Designing a helical minibinder for a phage tail assembly chaperone

The binder covers a mostly helical surface of the phage tail assembly chaperone, TAC. This surface combines a nonpolar patch rich in methionine with polar helix faces and an acidic stretch near the C terminus. Every structure and binding outcome described here comes from computational prediction, not from measurement.

Target sequence: MQILKISIPELDKKPFQVPTSNKNVKEMYRYQLAVATLTNNITDENYAEQSLKLMDTSFDYLKDVLKLTDKQIKIIDEEMDLDGMQKIINKVSARLMGMSEEEADSLDSEETEAGE

Starting binder sequence: SKIEEERRRLFKEVFGNYLRFSRTGPRDILSAKSSENREEFAQINTEFVALLGYADELMATNAPVAEFEEALERSKRLLRRFRRLRARDARQ

Backbone model:
């Protein structure tokens, strides 16, 4: 079982140590399914509730996989926006699925540029 | 083996296209300029997640490389559809 080193300098100077365990891979798939379910259920009437659930689901995913401390959760919650949080989510997910850190970072730069 | 290596490579490409979509997909759904655009963004997300499940099944059953190539083509079409929709939404 490989243990990934994932650099997220906004949260910690040292890389996170993330095992490629079945548990962590399942957490990633569970997150993707939850996002799809929540976004398919969004209406004008429930928008705020579904947005909060989406945010909570995203925090739960990162907390469980990265083993975030309360301080690190506070950084994400108070010092980042959704874009910054999604960048971290994508890097973690790319690494869990077998991409290198360089490949994961390249994907982020590529899509950010294309979305301009 | 060479065949197994090619399956893994193609699977990784499919997953990479999903990540390109998902980098902004949830944000685009939440910030869509109309309910019609929001629904189409959400449909793309649902189809991508279903495609990942299908690709996982292809890996689990040691499916022929041609089926992975088809999955890759489907992921490319979804990504193009997403990019066109995002551009359209941005103009509204």
């Amino acid at each position: 079982m490989q243990i990934l080193k994932i650099s997220i300098p906004e949260l910690d100077k040292k890389p996170f140590q993330v095992p490629t365990s079945n548990k962590n891979v399942k957490e990633m798939y569970r997150y993707q399914l939850a996002v799809a379910t929540l976004t398919n259920n969004i209406t004008d009437e429930n928008y705020a509730e579904q947005s909060l659930k989406l945010m909570d689901t995203s925090f739960d995913y990162l907390k469980d996989v990265l083993k975030l401390t309360d301080k690190q959760i506070k950084i994400i919650d108070e010092e980042m926006d959704l874009d910054g949080m999604q960048k971290i989510i994508n890097k973690v997910s790319a690494r869990l699925m077998g991409m290198s850190e360089e490949e994961a970072d390249s994907l982020d730069s590529e899509e950010t540029e294309a979305g301009e | 083996s060479k065949i197994e290596e090619e399956r893994r490579r193609l699977f990784k490409e499919v997953f990479g296209n999903y990540l390109r979509f998902s980098r902004t997909g949830p944000r685009d759904i939440l910030s869509a300029k109309s309910s019609e655009n929001r629904e189409e963004f959400a449909q793309i997300n649902t189809e991508f997640v279903a495609l990942l499940g299908y690709a996982d099944e292809l890996m689990a059953t040691n499916a022929p490389v041609a089926e992975f190539e088809e999955a890759l083509e489907r992921s490319k079409r979804l990504l193009r559809r997403f990019r066109r929709l995002r551009a359209r939404d941005a103009r509204q």

The binder has 92 residues and three helices. On helix 1, F11, F15 and L19 cover the patch around target M28, M97 and M99, while basic side chains pair with nearby target acids. Helix 2 runs along the target from Y29 to D44, and helix 3 reaches its acidic tail. Each candidate is made from the best design so far and compared with it, and its swaps carry forward only if it scores higher.

The first candidate swaps P to A at position 26 in helix 1, where proline rests against target Q86. It scores below the starting design. Alanine finds no lasting contact, and binder S22 loses its hydrogen bond to target N90. A methyl group may be too small for this site.

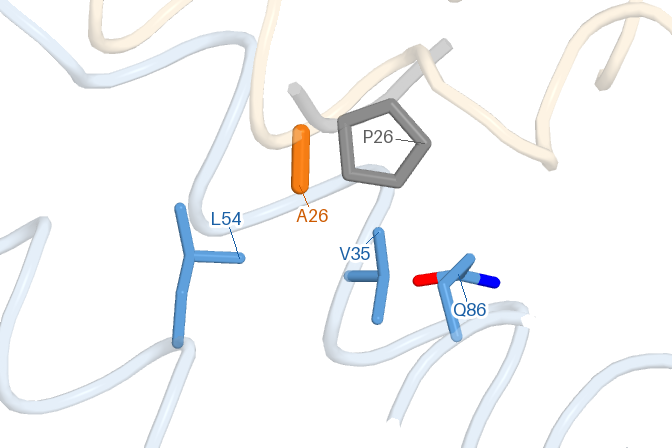
P to A at position 26, with the old side chain gray, the new one orange, and target V35, L54 and Q86 blue. Only one of the repeated predictions is pictured each time, with dashes for its possible hydrogen bonds; some don't hold up in repeat predictions, and the text doesn't count them.

Next comes L to V at position 52 in helix 2, where leucine grazes target Q32. Predicted affinity is higher, and V52 is kept. Valine only brushes target Y29 and Q32, but binder V49 shifts from target A36 to Q32. A slightly smaller side chain that still reaches the target may let helix 2 settle more comfortably.

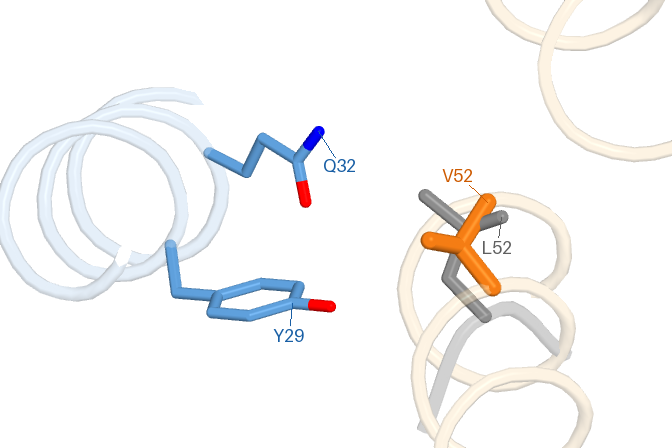
L to V at position 52, beside target Y29 and Q32.

The next candidate combines R to K at position 23 in helix 1 with S to R at position 35 in helix 2. R23 forms salt bridges with target D83 and D108, while S35 has no stable partner. The pair is predicted to improve binding, and both swaps carry forward. K23 hydrogen bonds to the backbone of target D108 and E110, whereas R35 stays free. Lysine's hold on the tail is a plausible cause, although the swaps are not tested separately.

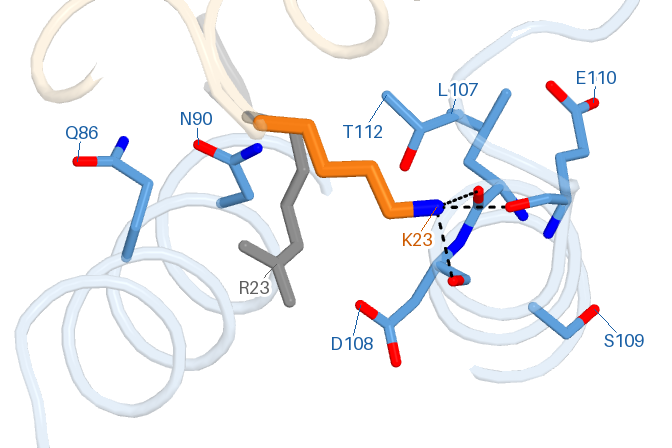
R to K at position 23, with target residues including D108 and E110.

Three swaps in helix 1 follow: F to S at position 15, Y to H at position 18 and R to Y at position 27. F15 nestles among target M28, S93, M97 and M99, Y18 meets target Q32, and R27 pairs with target D83. This is a far poorer predicted binder. H18 still meets Q32 and Y27 finds target L54, L82 and Q86, but S15 retains only M97. Replacing a large ring with a small polar group probably leaves the methionine patch poorly covered, though the other swaps may contribute.

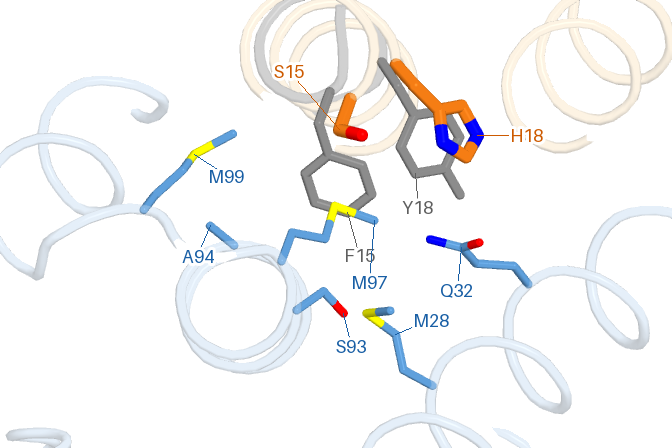
F to S at position 15 and Y to H at position 18, near target M28, Q32, M97 and M99.

Consider F to W at position 11, D to W at position 56 and R to I at position 83, one in each helix. F11 lies against target M97, D56 hydrogen bonds to target Y29, and R83 skims target A114 and G115. Predicted affinity is much lower. W11 keeps M97 and I83 leans on A114, while W56 leaves Y29 for target V25, M28 and M97. The lost hydrogen bond or crowding by two tryptophans could be responsible.

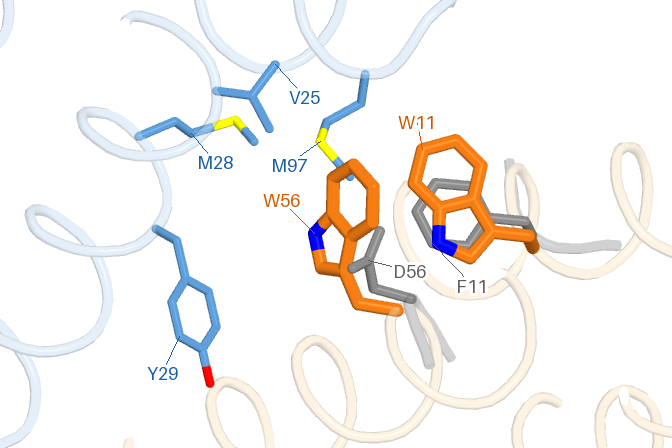
D to W at position 56 and F to W at position 11, with target V25, M28, Y29 and M97.

Another candidate swaps K to L at position 23, R to K at position 27 and, in helix 3, R to L at position 86. K23 holds the backbone of the target's tail, R27 pairs with target D83, and R86 brushes target T112. It scores far below the best design so far. K27 preserves the salt bridge, L86 has no lasting partner, and L23 turns to target Q86 and K87. A leucine side chain cannot donate lysine's hydrogen bonds, which may explain part of the loss.

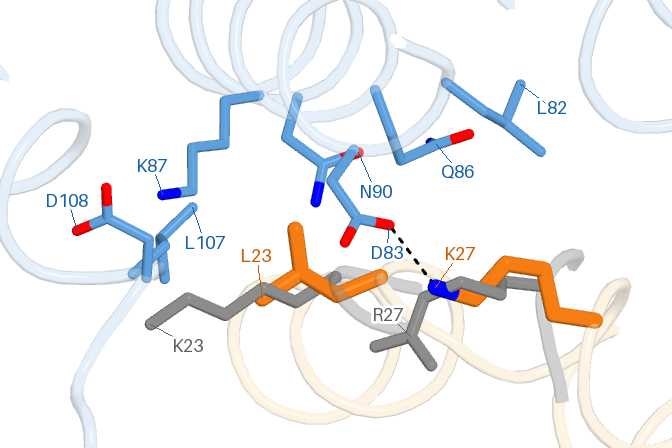
K to L at position 23 and R to K at position 27, near target D83, Q86, K87 and D108.

In helix 1, G to A at position 16 replaces a residue in faint contact with target M99 and L107. Predicted binding is essentially unchanged, so glycine stays. The new methyl group meets L107, apparently adding little.

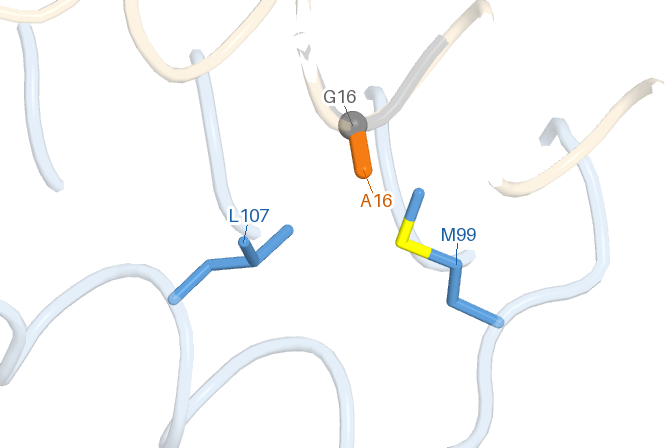
G to A at position 16, beside target M99 and L107.

Now take R to I at position 27, V to A at position 52 and R to S at position 83. R27 contacts target L82 and D83, while V52 and R83 graze target Q32 and the tail, respectively. The candidate is predicted to bind much worse. I27 keeps only L82, A52 loses touch with the target, and S83 hydrogen bonds to the backbone of target G115. Binder F15 and L19 also lose some packing, so the damage may be spread across the interface.

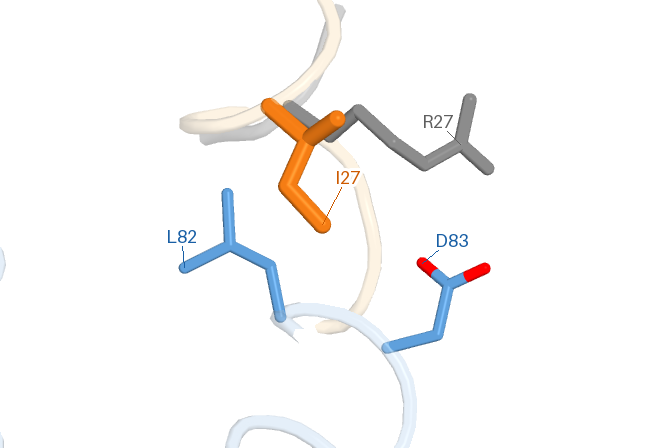
R to I at position 27, with target L82 and D83.

In helix 2, N to H at position 45 changes a residue lying loosely over target V35, A36 and T39. The swap is predicted to impair binding. Histidine presses against V35 and A36 and hydrogen bonds to T39, so the contacts do not explain the decline.

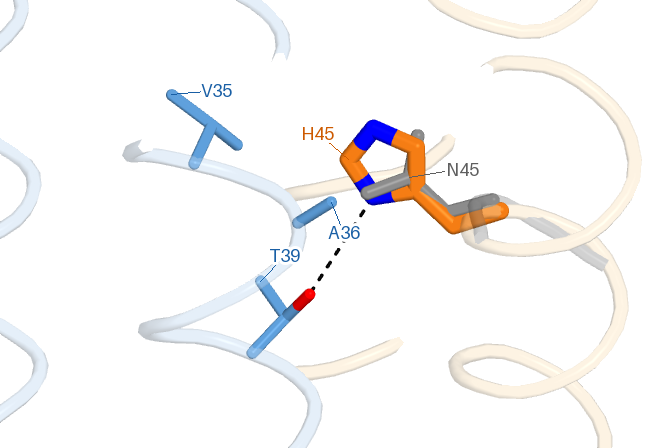
N to H at position 45, with target V35, A36 and T39.

The next candidate joins F to M at position 15, K to A at position 23 and, in helix 2, T to S at position 46. F15 covers the methionine patch, K23 holds the target's tail, and T46 hydrogen bonds to target N40. It scores far below the best design so far. M15 keeps only target M97, A23 lets go of the tail, and S46 merely grazes N40. Each site loses contact, so all three swaps may share the blame.

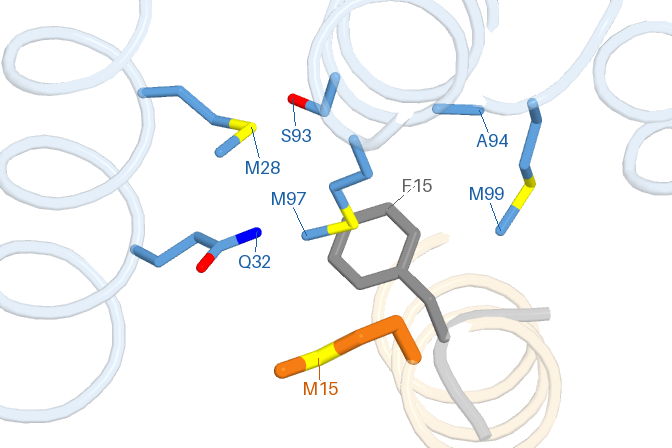
F to M at position 15, with target residues including M28, S93, M97 and M99.

In helix 2, R to Q at position 38 replaces a side chain that lies along target I42 and forms a salt bridge with target D44. Predicted affinity is lower. Glutamine, shorter and neutral, loses the bridge and scarcely reaches I42, suggesting that charge and reach are useful here.

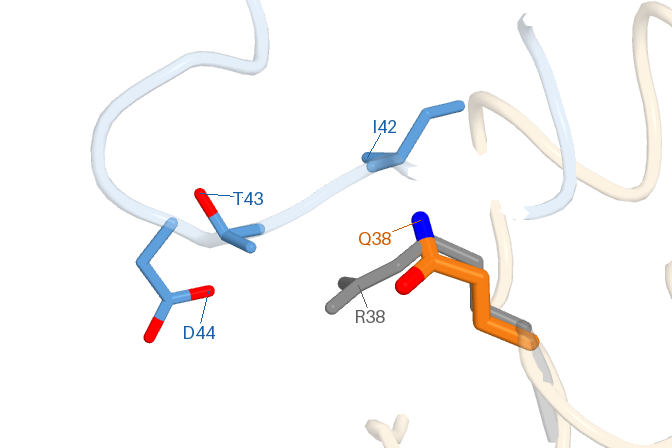
R to Q at position 38, with target I42, T43 and D44.

Next are S to K at position 22 and T to L at position 24, both in helix 1, with V to H at position 52. S22 hydrogen bonds to target Q86 and N90, T24 has no stable partner, and V52 brushes target Q32. The result is a much poorer predicted binder. K22 loses both hydrogen bonds, and neither L24 nor H52 engages the target. Binder F15, L19 and I29 each lose some packing, so the added bulk may displace helix 1.

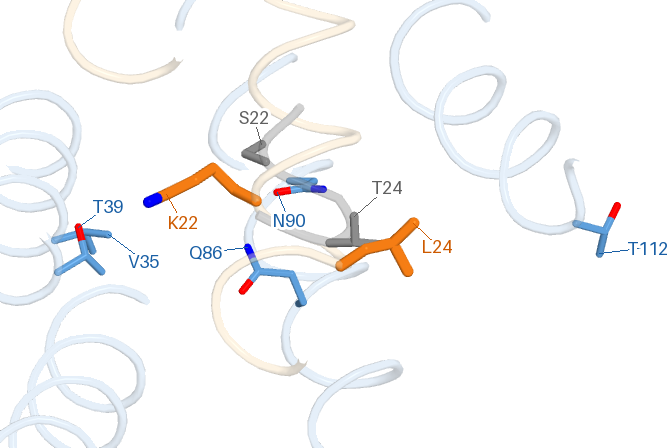
S to K at position 22 and T to L at position 24, near target V35, T39, Q86 and N90.

Another set in helix 1 is E to Q at position 4, G to A at position 16 and P to I at position 26. E4 makes no lasting target contact, G16 skims target M99 and L107, and P26 lightly meets target L54 and Q86. This candidate scores above the best design so far, and all three swaps carry forward. Q4 stays free, A16 rests on L107, and I26 reaches target V35. Since A16 alone makes no clear difference, isoleucine's nonpolar contact is a plausible contributor, but no candidate isolates it.

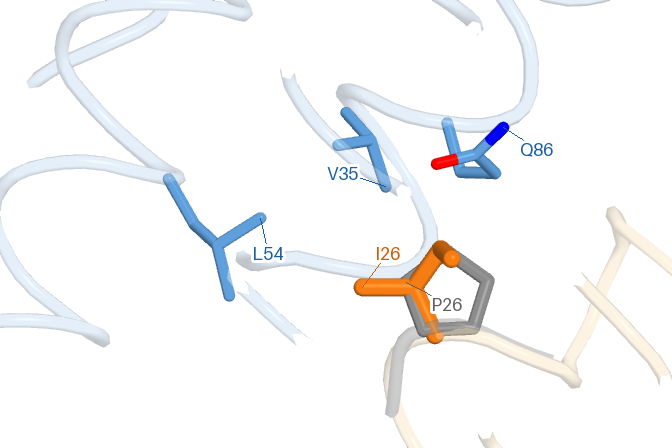
P to I at position 26, with target V35, L54 and Q86.

The swap of R to Y at position 35 alters a residue with no regular partner on the target. Predicted affinity is about the same, and arginine stays. Tyrosine also remains free, so this position appears to matter little.

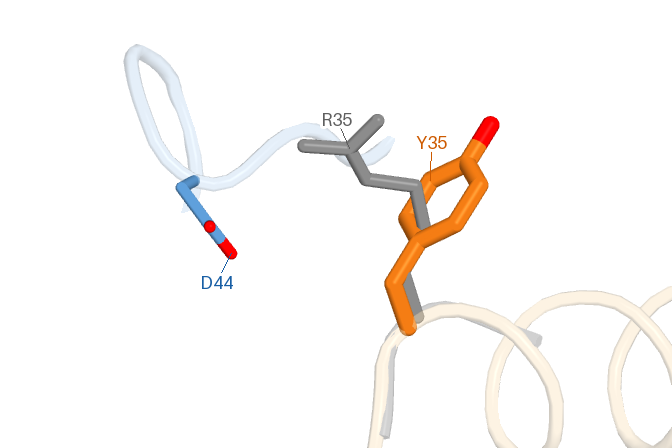
R to Y at position 35, with target D44.

In helix 3, R to K at position 86 replaces a side chain that grazes target T112. The candidate scores about level with the best design so far and is not kept. Lysine brushes target T112 and E113, and both basic residues seem to serve equally at this loose edge.

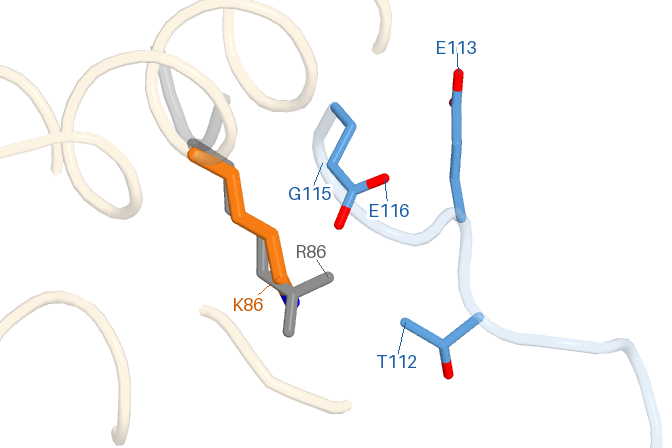
R to K at position 86, near target T112, E113, G115 and E116.

Now consider A to S at position 16, T to S at position 46 and, in a loop, P to S at position 64. A16 touches target L107, T46 hydrogen bonds to target N40, and P64 has no target partner. Predicted binding hardly changes, and none of the swaps is kept. S16 and S46 preserve those contacts while S64 stays free, which probably explains the tolerance. It also makes S46 a less likely cause of the earlier loss alongside M15 and A23.

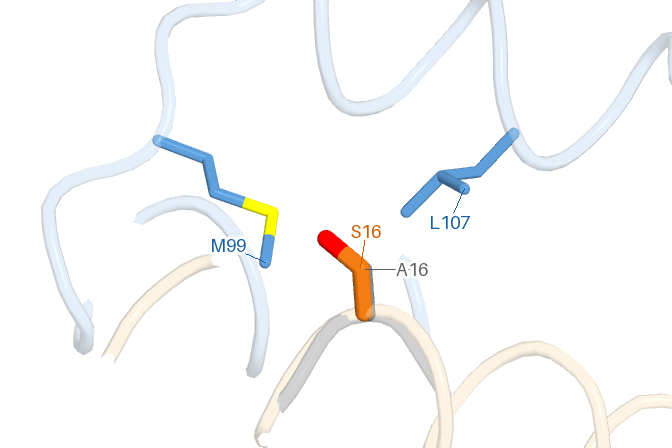
A to S at position 16, beside target M99 and L107.

With R to L at position 27, the residue replaced lies against target L82 and forms a salt bridge with target D83. This is an equally good predicted binder, or nearly so, and arginine stays. Leucine touches both residues without the bridge, suggesting that packing can suffice here without charge.

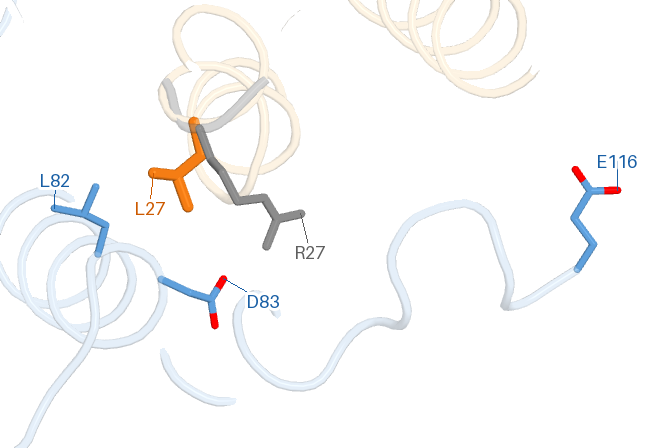
R to L at position 27, with target L82 and D83.

The swap of S to T at position 22 changes a residue that hydrogen bonds to target N90. Predicted affinity holds steady, and serine stays. Threonine keeps the bond, so a small side chain with a hydroxyl appears sufficient, even though binder L19 loses contact with target M99.

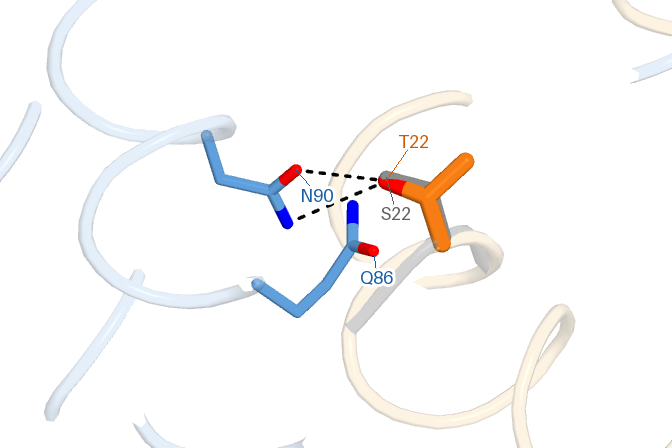
S to T at position 22, with target Q86 and N90.

The best design overall carries E to Q at position 4, G to A at position 16, R to K at position 23, P to I at position 26, S to R at position 35 and L to V at position 52. It scores far above the starting design, and its interface is predicted with confidence.

Final binder sequence: SKIQEERRRLFKEVFANYLRFSKTGIRDILSAKSRENREEFAQINTEFVALVGYADELMATNAPVAEFEEALERSKRLLRRFRRLRARDARQ

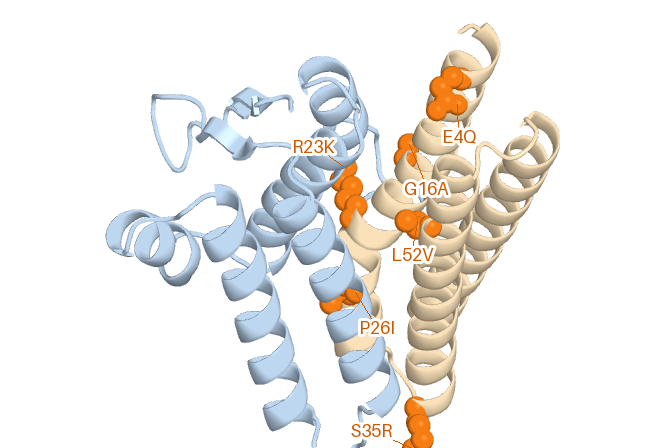
The whole final complex, with the target pale blue, the binder pale orange, and the side chains that differ from the start as orange spheres.

Against this target, the predictions favor a nonpolar center on binder helix 1, with F11, F15 and L19 covering the methionine patch. Further along, they favor a small hydroxyl side chain at 22 for target N90, lysine at 23 for the backbone of the tail, and isoleucine at 26 for target V35, although the last two gains come from combined swaps. Position 27 accepts arginine or leucine against target L82 and D83. On helix 2, the favored residues are arginine at 38 for target D44, threonine or serine at 46 for target N40, and valine at 52, with aspartate retained at 56 for target Y29. Binder positions 16, 35 and 86 tolerate the single swaps tried.

The predictions argue against alanine at 26, glutamine at 38 and histidine at 45, each tested alone. With less certainty, because the swaps come in groups, they also argue against losing the ring at 15, removing the hydrogen bond donor at 23, or placing bulky side chains at 22, 52 and 56.